# Tuning a minibinder against a ribbon-helix-helix domain-containing protein

The target is a ribbon-helix-helix domain-containing protein: MEQRALKTRVLPPEASPAPGMDKRSLTIAGHRTSLALEAEFWDGLEEIAAQRSLTLPRLIAEIDRTRTATNLASAVRLAVLDHYRTRAGRTDLVA

The starting minibinder is: SEEEAIEILKKIKITIRKDKAYVEKEIEYAKKNGGMNSPDMTFKEALQIEKEYKAPLKILDKAV

In silico complex, binder last:
Amino acid sequence: MEQRALKTRVLPPEASPAPGMDKRSLTIAGHRTSLALEAEFWDGLEEIAAQRSLTLPRLIAEIDRTRTATNLASAVRLAVLDHYRTRAGRTDLVA
Amino acid sequence: SEEEAIEILKKIKITIRKDKAYVEKEIEYAKKNGGMNSPDMTFKEALQIEKEYKAPLKILDKAV
């Protein structure tokens, strides 16, 4: 119907993301997924991936596979939040 | 550094608060209209996201 045209009509193909947003296309579990996150979230994902000896796409696939009830972007944001709560070294930030 | 992590958490708090407010608006829309406005989020997902954000935001509001 009109869903492909709607996506195309909303954003020009050459448009950059908003300042502070970085859109990446990744192959996750055999299919292409686009994810737009603020830079600090991408930085956090890279830190988590390095700690777990995973590539960034494999880390995101793990988050996607084990998430319970959120969409992928929300699951990624919460995973990065948990990472920085731990890295801050304060017990009042760690549940 | 730990200080850098705190500053990043302040930014993350603002972003998650905005996402929670968006999700709350979607929940209210669905209650009034019998279905979601967003094509990318089900009503069940919206309720779960709202619930999942509550405790982290309370911790962040208190600590940062």

Every structure and outcome here reflects a computer model's prediction, and none was measured in a laboratory.

## The binder's connecting loop and second helix

The first candidate changes serine 38 to asparagine in the loop between the binder's helices, where the serine has no consistent contact with the target. Predicted affinity is essentially unchanged, so the starting design remains the parent, the best design so far and the base for the next mutation. Asn38 rests against target Pro13, and binder Gln48 and Glu52 pick up contacts too, but these additions bring no evident benefit.

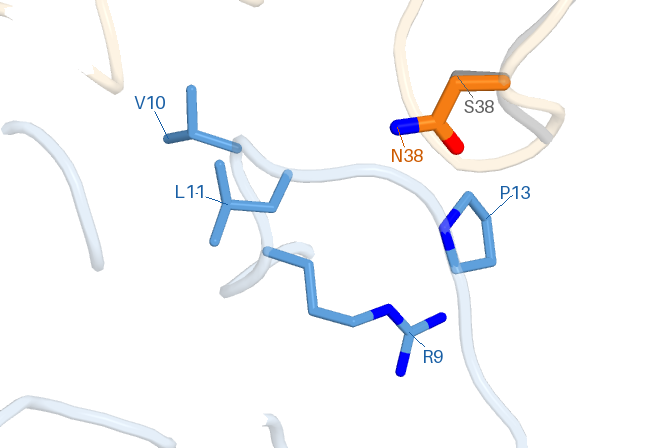
Serine 38 to asparagine near target Pro13, with the parent overlaid on the new pose, the old side chain in gray, the new one in orange and target residues in blue. These views use one predicted model apiece and draw its polar contacts as dashes; the text goes by what most predictions agree on, which may be fewer bonds.

In the second helix, a candidate changes isoleucine 49 to leucine, replacing a side chain that lies against target Ser74. Predicted affinity increases greatly, and this candidate becomes the parent. Leu49 meets target Met21 instead, and the binder shifts its pose. Binder Tyr22 reaches target Pro17 and Ala18, binder Pro56 eases away from target Leu81, and binder Asp19 comes close to the similarly charged target Glu38.

Leucine branches farther from the backbone than isoleucine and generally suits a helix better. Its shape may favor the new pose, so the gain could come from the wider rearrangement as much as from the contact with methionine.

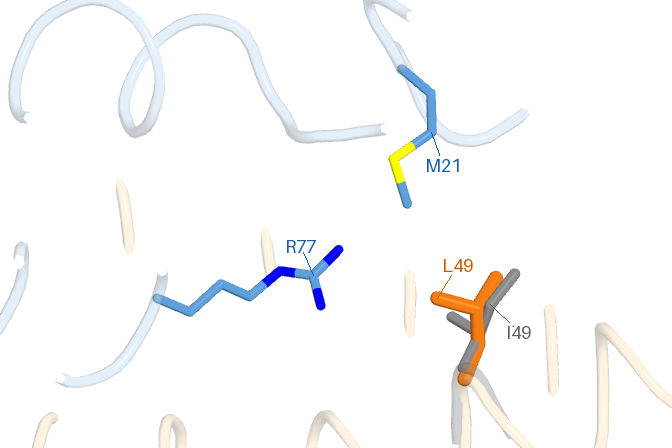
Isoleucine 49 to leucine beside target Met21 and Arg77, with the parent overlaid on the new pose.

## Around target Tyr84, Arg85 and Arg90

The next mutation takes leucine 9 to methionine in the first helix, where the leucine sits against target Tyr84 and Arg85. By the model, the candidate is about as likely to bind as the parent, which keeps Leu9. Methionine touches the same residues, suggesting that either side chain can reach the aromatic ring and the hydrocarbon stem of the arginine.

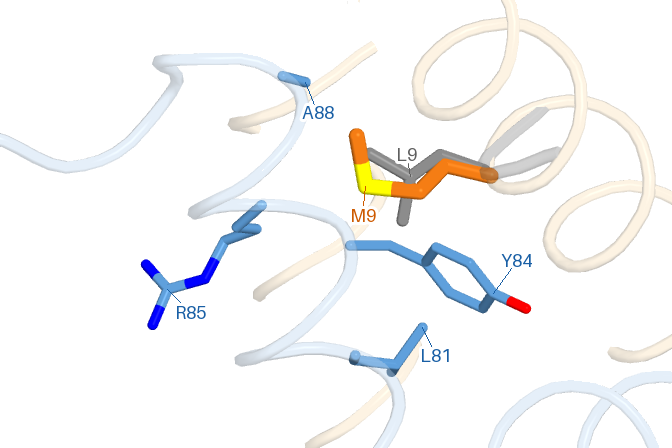
Leucine 9 to methionine among target Leu81, Tyr84, Arg85 and Ala88.

At the binder's C terminus, a candidate changes valine 64 to tyrosine. The valine only grazes target Arg90. This mutation is expected to reduce affinity and is set aside. Tyr64 leans on target Arg85, but contacts disappear elsewhere: binder Ile6, Tyr22 and Ile59 lose target Arg90, Pro17 and Leu81, respectively. Accommodating the large ring may cost more than its own contact returns.

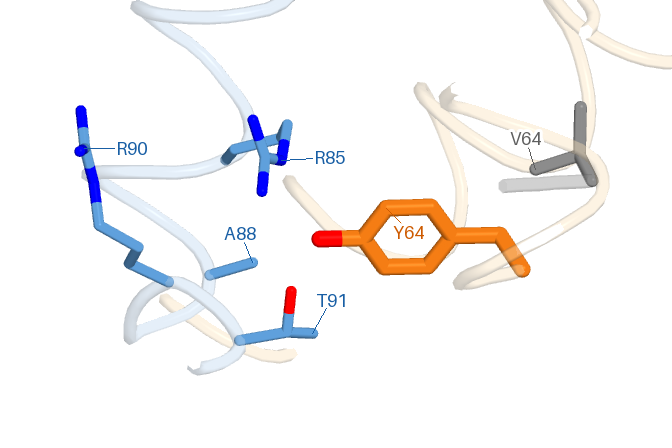
Valine 64 to tyrosine near target Arg85, Ala88, Arg90 and Thr91.

## Beside target Pro19 and Glu38

Another candidate changes aspartate 19 to asparagine in the first helix. The aspartate touches target Pro19 and holds its negative charge near target Glu38. Predicted affinity increases, and the new parent carries both Asn19 and Leu49.

Asn19 still touches target Pro19 and now forms a hydrogen bond to its backbone, while binder Pro56 loosens its contact with target Leu78. Asparagine is nearly the same size as aspartate, but it is neutral and can donate a hydrogen bond. Relief of charge repulsion and the new bond are both plausible causes, and this mutation cannot separate them.

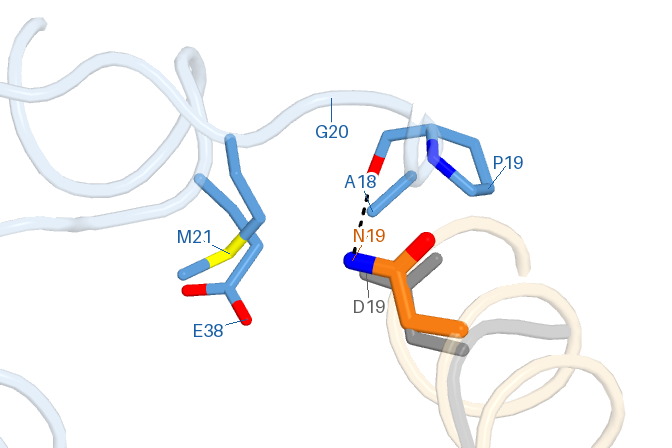
Aspartate 19 to asparagine beside target Pro19, Gly20, Met21 and Glu38.

## The binder's C terminus

Back at the chain's end, a candidate changes valine 64 to alanine, again replacing the residue that brushes target Arg90. The model finds it less likely to bind, so Val64 stays. Alanine makes no lasting contact, and binder Ile16 loses target Glu38, although binder Ala5 gains target Tyr84. Since tyrosine also fares worse, a medium-sized side chain may fit best here, but valine's faint contact does little to explain the preference.

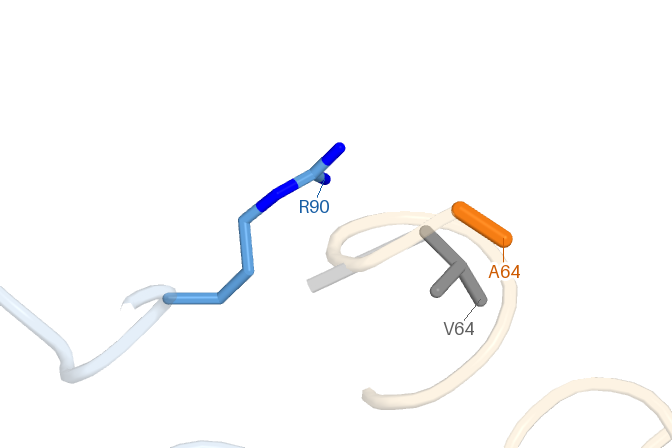
Valine 64 to alanine next to target Arg90.

## Near target Asn71, Arg77 and Pro17

In the second helix, the next mutation is glutamate 52 to aspartate. The glutamate forms a hydrogen bond with target Asn71 and a salt bridge with target Arg77. Predicted affinity holds steady, and the parent keeps Glu52. The shorter aspartate gives up the salt bridge but forms hydrogen bonds with target Asn71 and Ser74. One polar interaction may compensate for another, so this particular salt bridge appears replaceable.

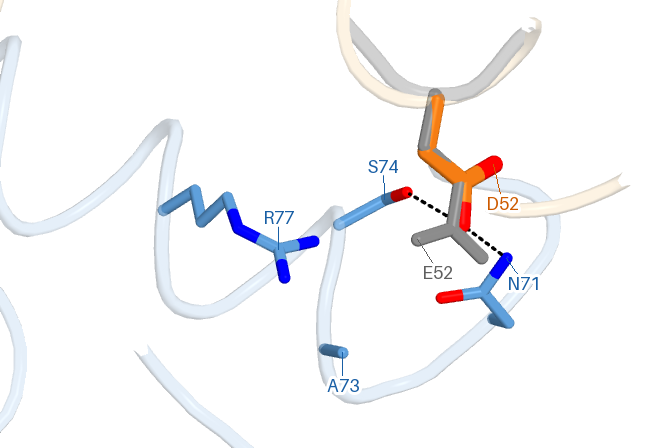
Glutamate 52 to aspartate among target Asn71, Ala73, Ser74 and Arg77.

Serine 38 to asparagine now comes up on the current parent, whose loop serine still lacks a regular partner on the target. The mutation is expected to leave affinity much as it is and is not carried forward. This time Asn38 forms a hydrogen bond to the backbone of target Pro17. Different partners give the same neutral outcome, perhaps because contacts between exposed loops add little stability.

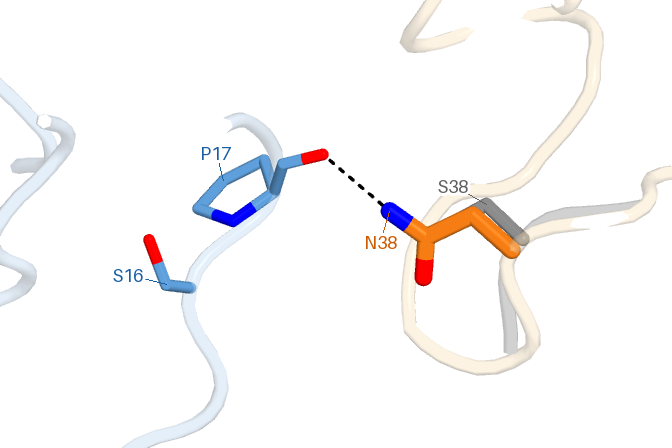
Serine 38 to asparagine near target Ser16 and Pro17.

## Along the target helix from Leu78 to Arg85

A candidate changes leucine 9 to valine, at the first-helix position that touches target Tyr84 and Arg85. Predicted affinity decreases sharply, and Leu9 is retained. Val9 reaches only the tyrosine. New contacts from binder Ala55 to target Leu78, and from binder Pro56 to target Arg77 and Leu78, do not make up the difference.

Reach is a likely explanation, since leucine and methionine both extend to target Arg85 while valine falls short. Valine's branching next to the backbone may also make the helix less stable.

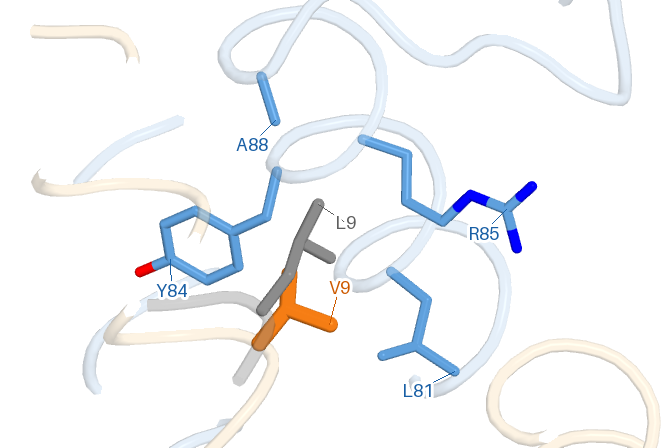
Leucine 9 to valine among target Leu81, Tyr84, Arg85 and Ala88.

On the second helix, a candidate changes proline 56 to lysine. The proline makes only glancing contact with target Leu78 and Leu81. By the model, this candidate is far less likely to bind, and the parent stands. The model cannot place the mutant reliably on the target, so there are no trustworthy new contacts to interpret. A long, charged side chain may be hard to fit beside these leucines and the positive target Arg77. Light contact evidently does not guarantee that a position is free to vary.

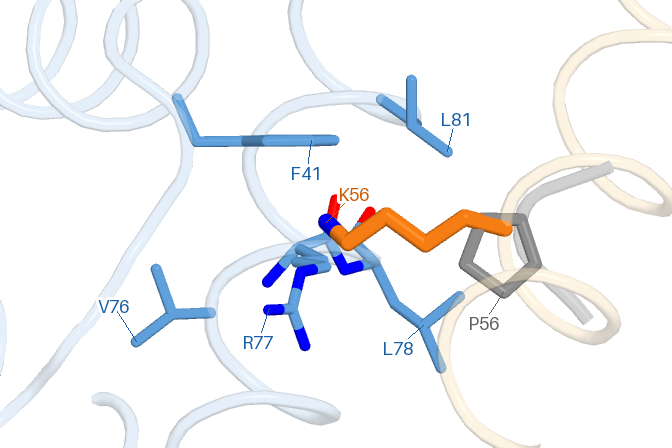
Proline 56 to lysine near target Phe41, Arg77, Leu78 and Leu81, with the candidate overlaid on the parent's pose.

## Around the target stretch from Pro17 to Met21

The next candidate changes lysine 18 to arginine in the first helix, where the lysine has no persistent target contact. Predicted affinity stays about level, and Lys18 remains. Arginine finds no steady partner either, so the exchange probably just preserves a positive charge facing the solvent.

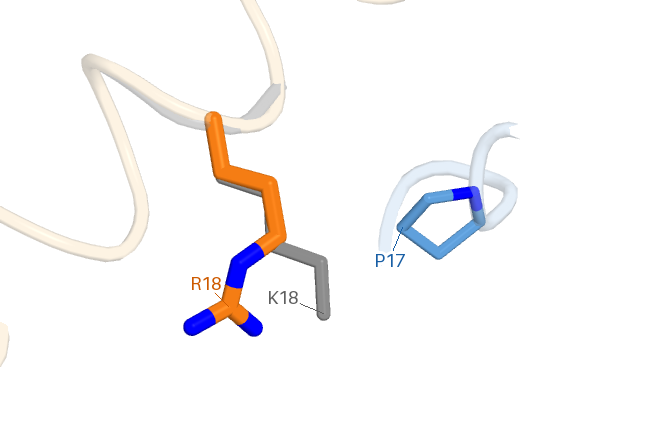
Lysine 18 to arginine near target Pro17, with the parent overlaid on the new pose.

In the connecting loop, a mutation takes methionine 41 to leucine. The methionine just skims target Ala18. No appreciable change in affinity is predicted, and the parent keeps Met41. Leucine brushes target Pro17 instead, apparently trading one marginal hydrophobic contact for another.

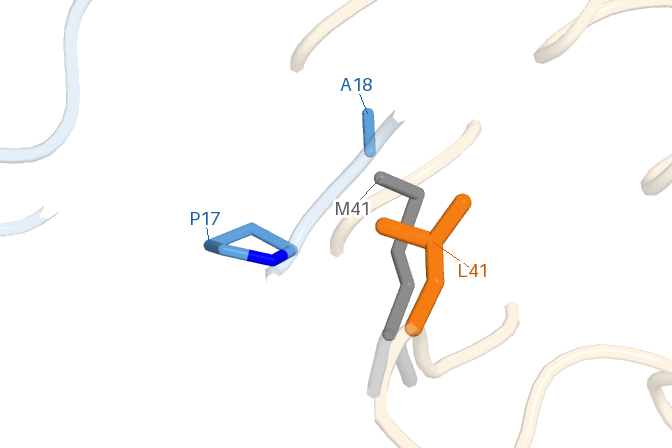
Methionine 41 to leucine beside target Pro17 and Ala18.

Another candidate changes asparagine 19 to tyrosine. This first-helix asparagine lies against target Pro19 and forms a hydrogen bond to its backbone. Predicted affinity decreases, so Asn19 is kept. Tyrosine touches target Pro19 and Met21, but the hydrogen bond is gone. Of the residues tried here, only asparagine makes that bond, which suggests that a compact, well-placed donor matters beyond simply removing the negative charge.

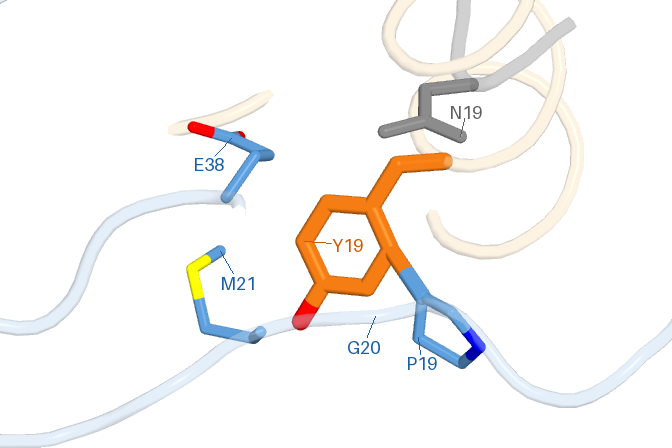
Asparagine 19 to tyrosine beside target Pro19, Gly20, Met21 and Glu38.

## The start of the binder's first helix

Near the N terminus, a candidate changes isoleucine 6 to tryptophan, where the isoleucine rests on target Arg90. The mutation is expected to reduce affinity and is dropped. Trp6 touches the same arginine without finding another partner, while binder Ile16 loses target Glu38. The bulky ring may disturb how the helix sits farther along, though the local contacts give no clear explanation.

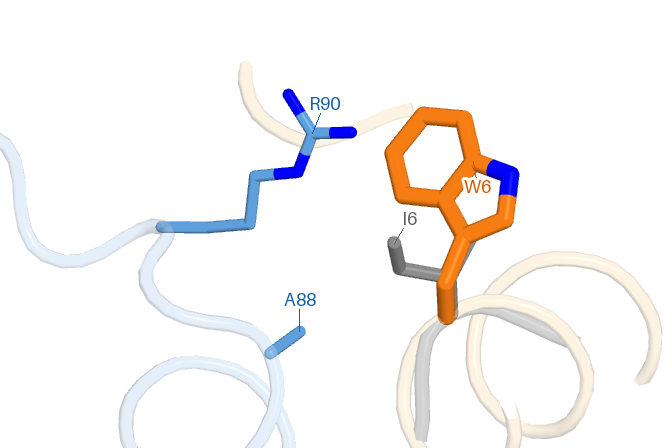
Isoleucine 6 to tryptophan near target Ala88 and Arg90.

One position earlier, a mutation takes alanine 5 to glutamine. The alanine sits against target Arg87 and Ala88. The model sees binding as about equally likely, and Ala5 stays. Glutamine keeps both contacts and adds a hydrogen bond to target Arg87, but that arginine loses its backbone hydrogen bond with binder Ser1 and its salt bridge with binder Glu4. The gain and losses plausibly cancel.

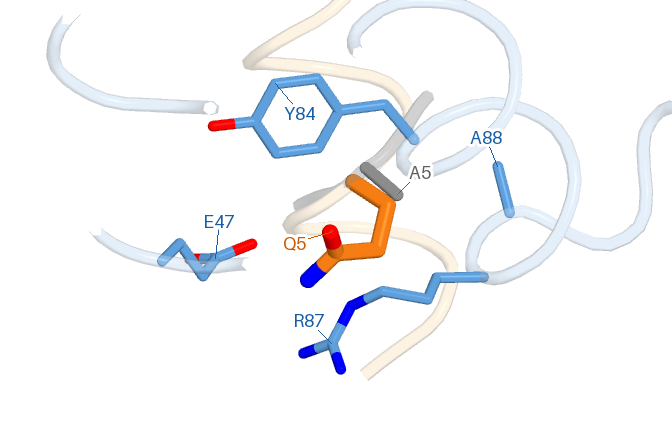
Alanine 5 to glutamine among target Glu47, Tyr84, Arg87 and Ala88.

A further candidate changes isoleucine 6 to leucine, again at the contact with target Arg90. Predicted affinity is about the same, leaving the parent in place. Leucine preserves the contact, and the comparison with tryptophan suggests that size matters more than branching at this position.

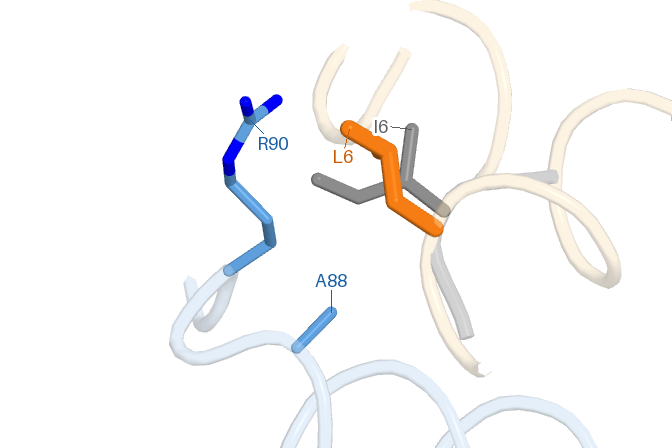
Isoleucine 6 to leucine near target Ala88 and Arg90.

## The interface as a whole

The best design overall combines isoleucine 49 to leucine with aspartate 19 to asparagine. Its interface is modelled with confidence, and its predicted affinity is far higher than that of the starting design.

Its sequence is: SEEEAIEILKKIKITIRKNKAYVEKEIEYAKKNGGMNSPDMTFKEALQLEKEYKAPLKILDKAV

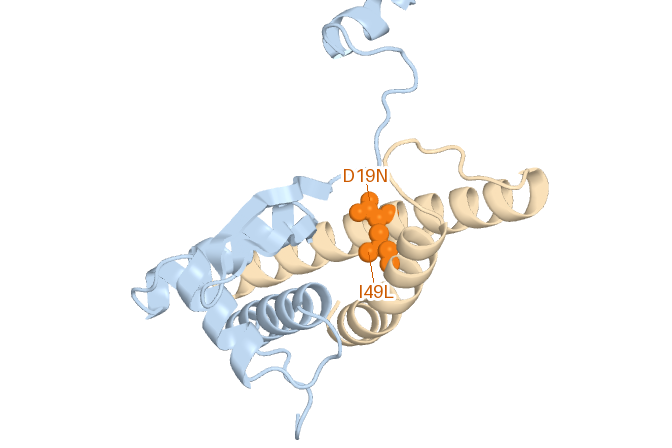
The whole final complex, with the target in pale blue, the binder in pale orange and the changed side chains, Asn19 and Leu49, as orange spheres.

The predictions favor a binder that covers target Phe41, Leu81, Tyr84 and Arg85 with hydrophobic side chains. Binder Ile8, Leu9, Ile12, Ile16, Ile59 and Leu60 provide much of that surface. Of these, only position 9 is varied here, and it appears to need the reach of leucine or methionine. Leucine is strongly favored over isoleucine at binder position 49, possibly through its effect on the pose, since it is not among the final design's steady contacts.

Around this core, the predictions favor well-placed polar groups. Binder Asn19 offers a neutral hydrogen-bond donor to the backbone of target Pro19, and either glutamate or aspartate serves at binder position 52 near target Asn71. Binder Thr15 and Tyr53 form hydrogen bonds with target Glu40 and Glu38, respectively, though their contributions are untested. Near target Arg90, medium-sized aliphatic residues fare best: isoleucine or leucine at binder position 6 and valine at 64.

On the binder, the predictions argue against a negative charge at position 19, a side chain as short as valine at 9, lysine in place of Pro56, alanine at 64, and large aromatic rings at 6, 19 or 64.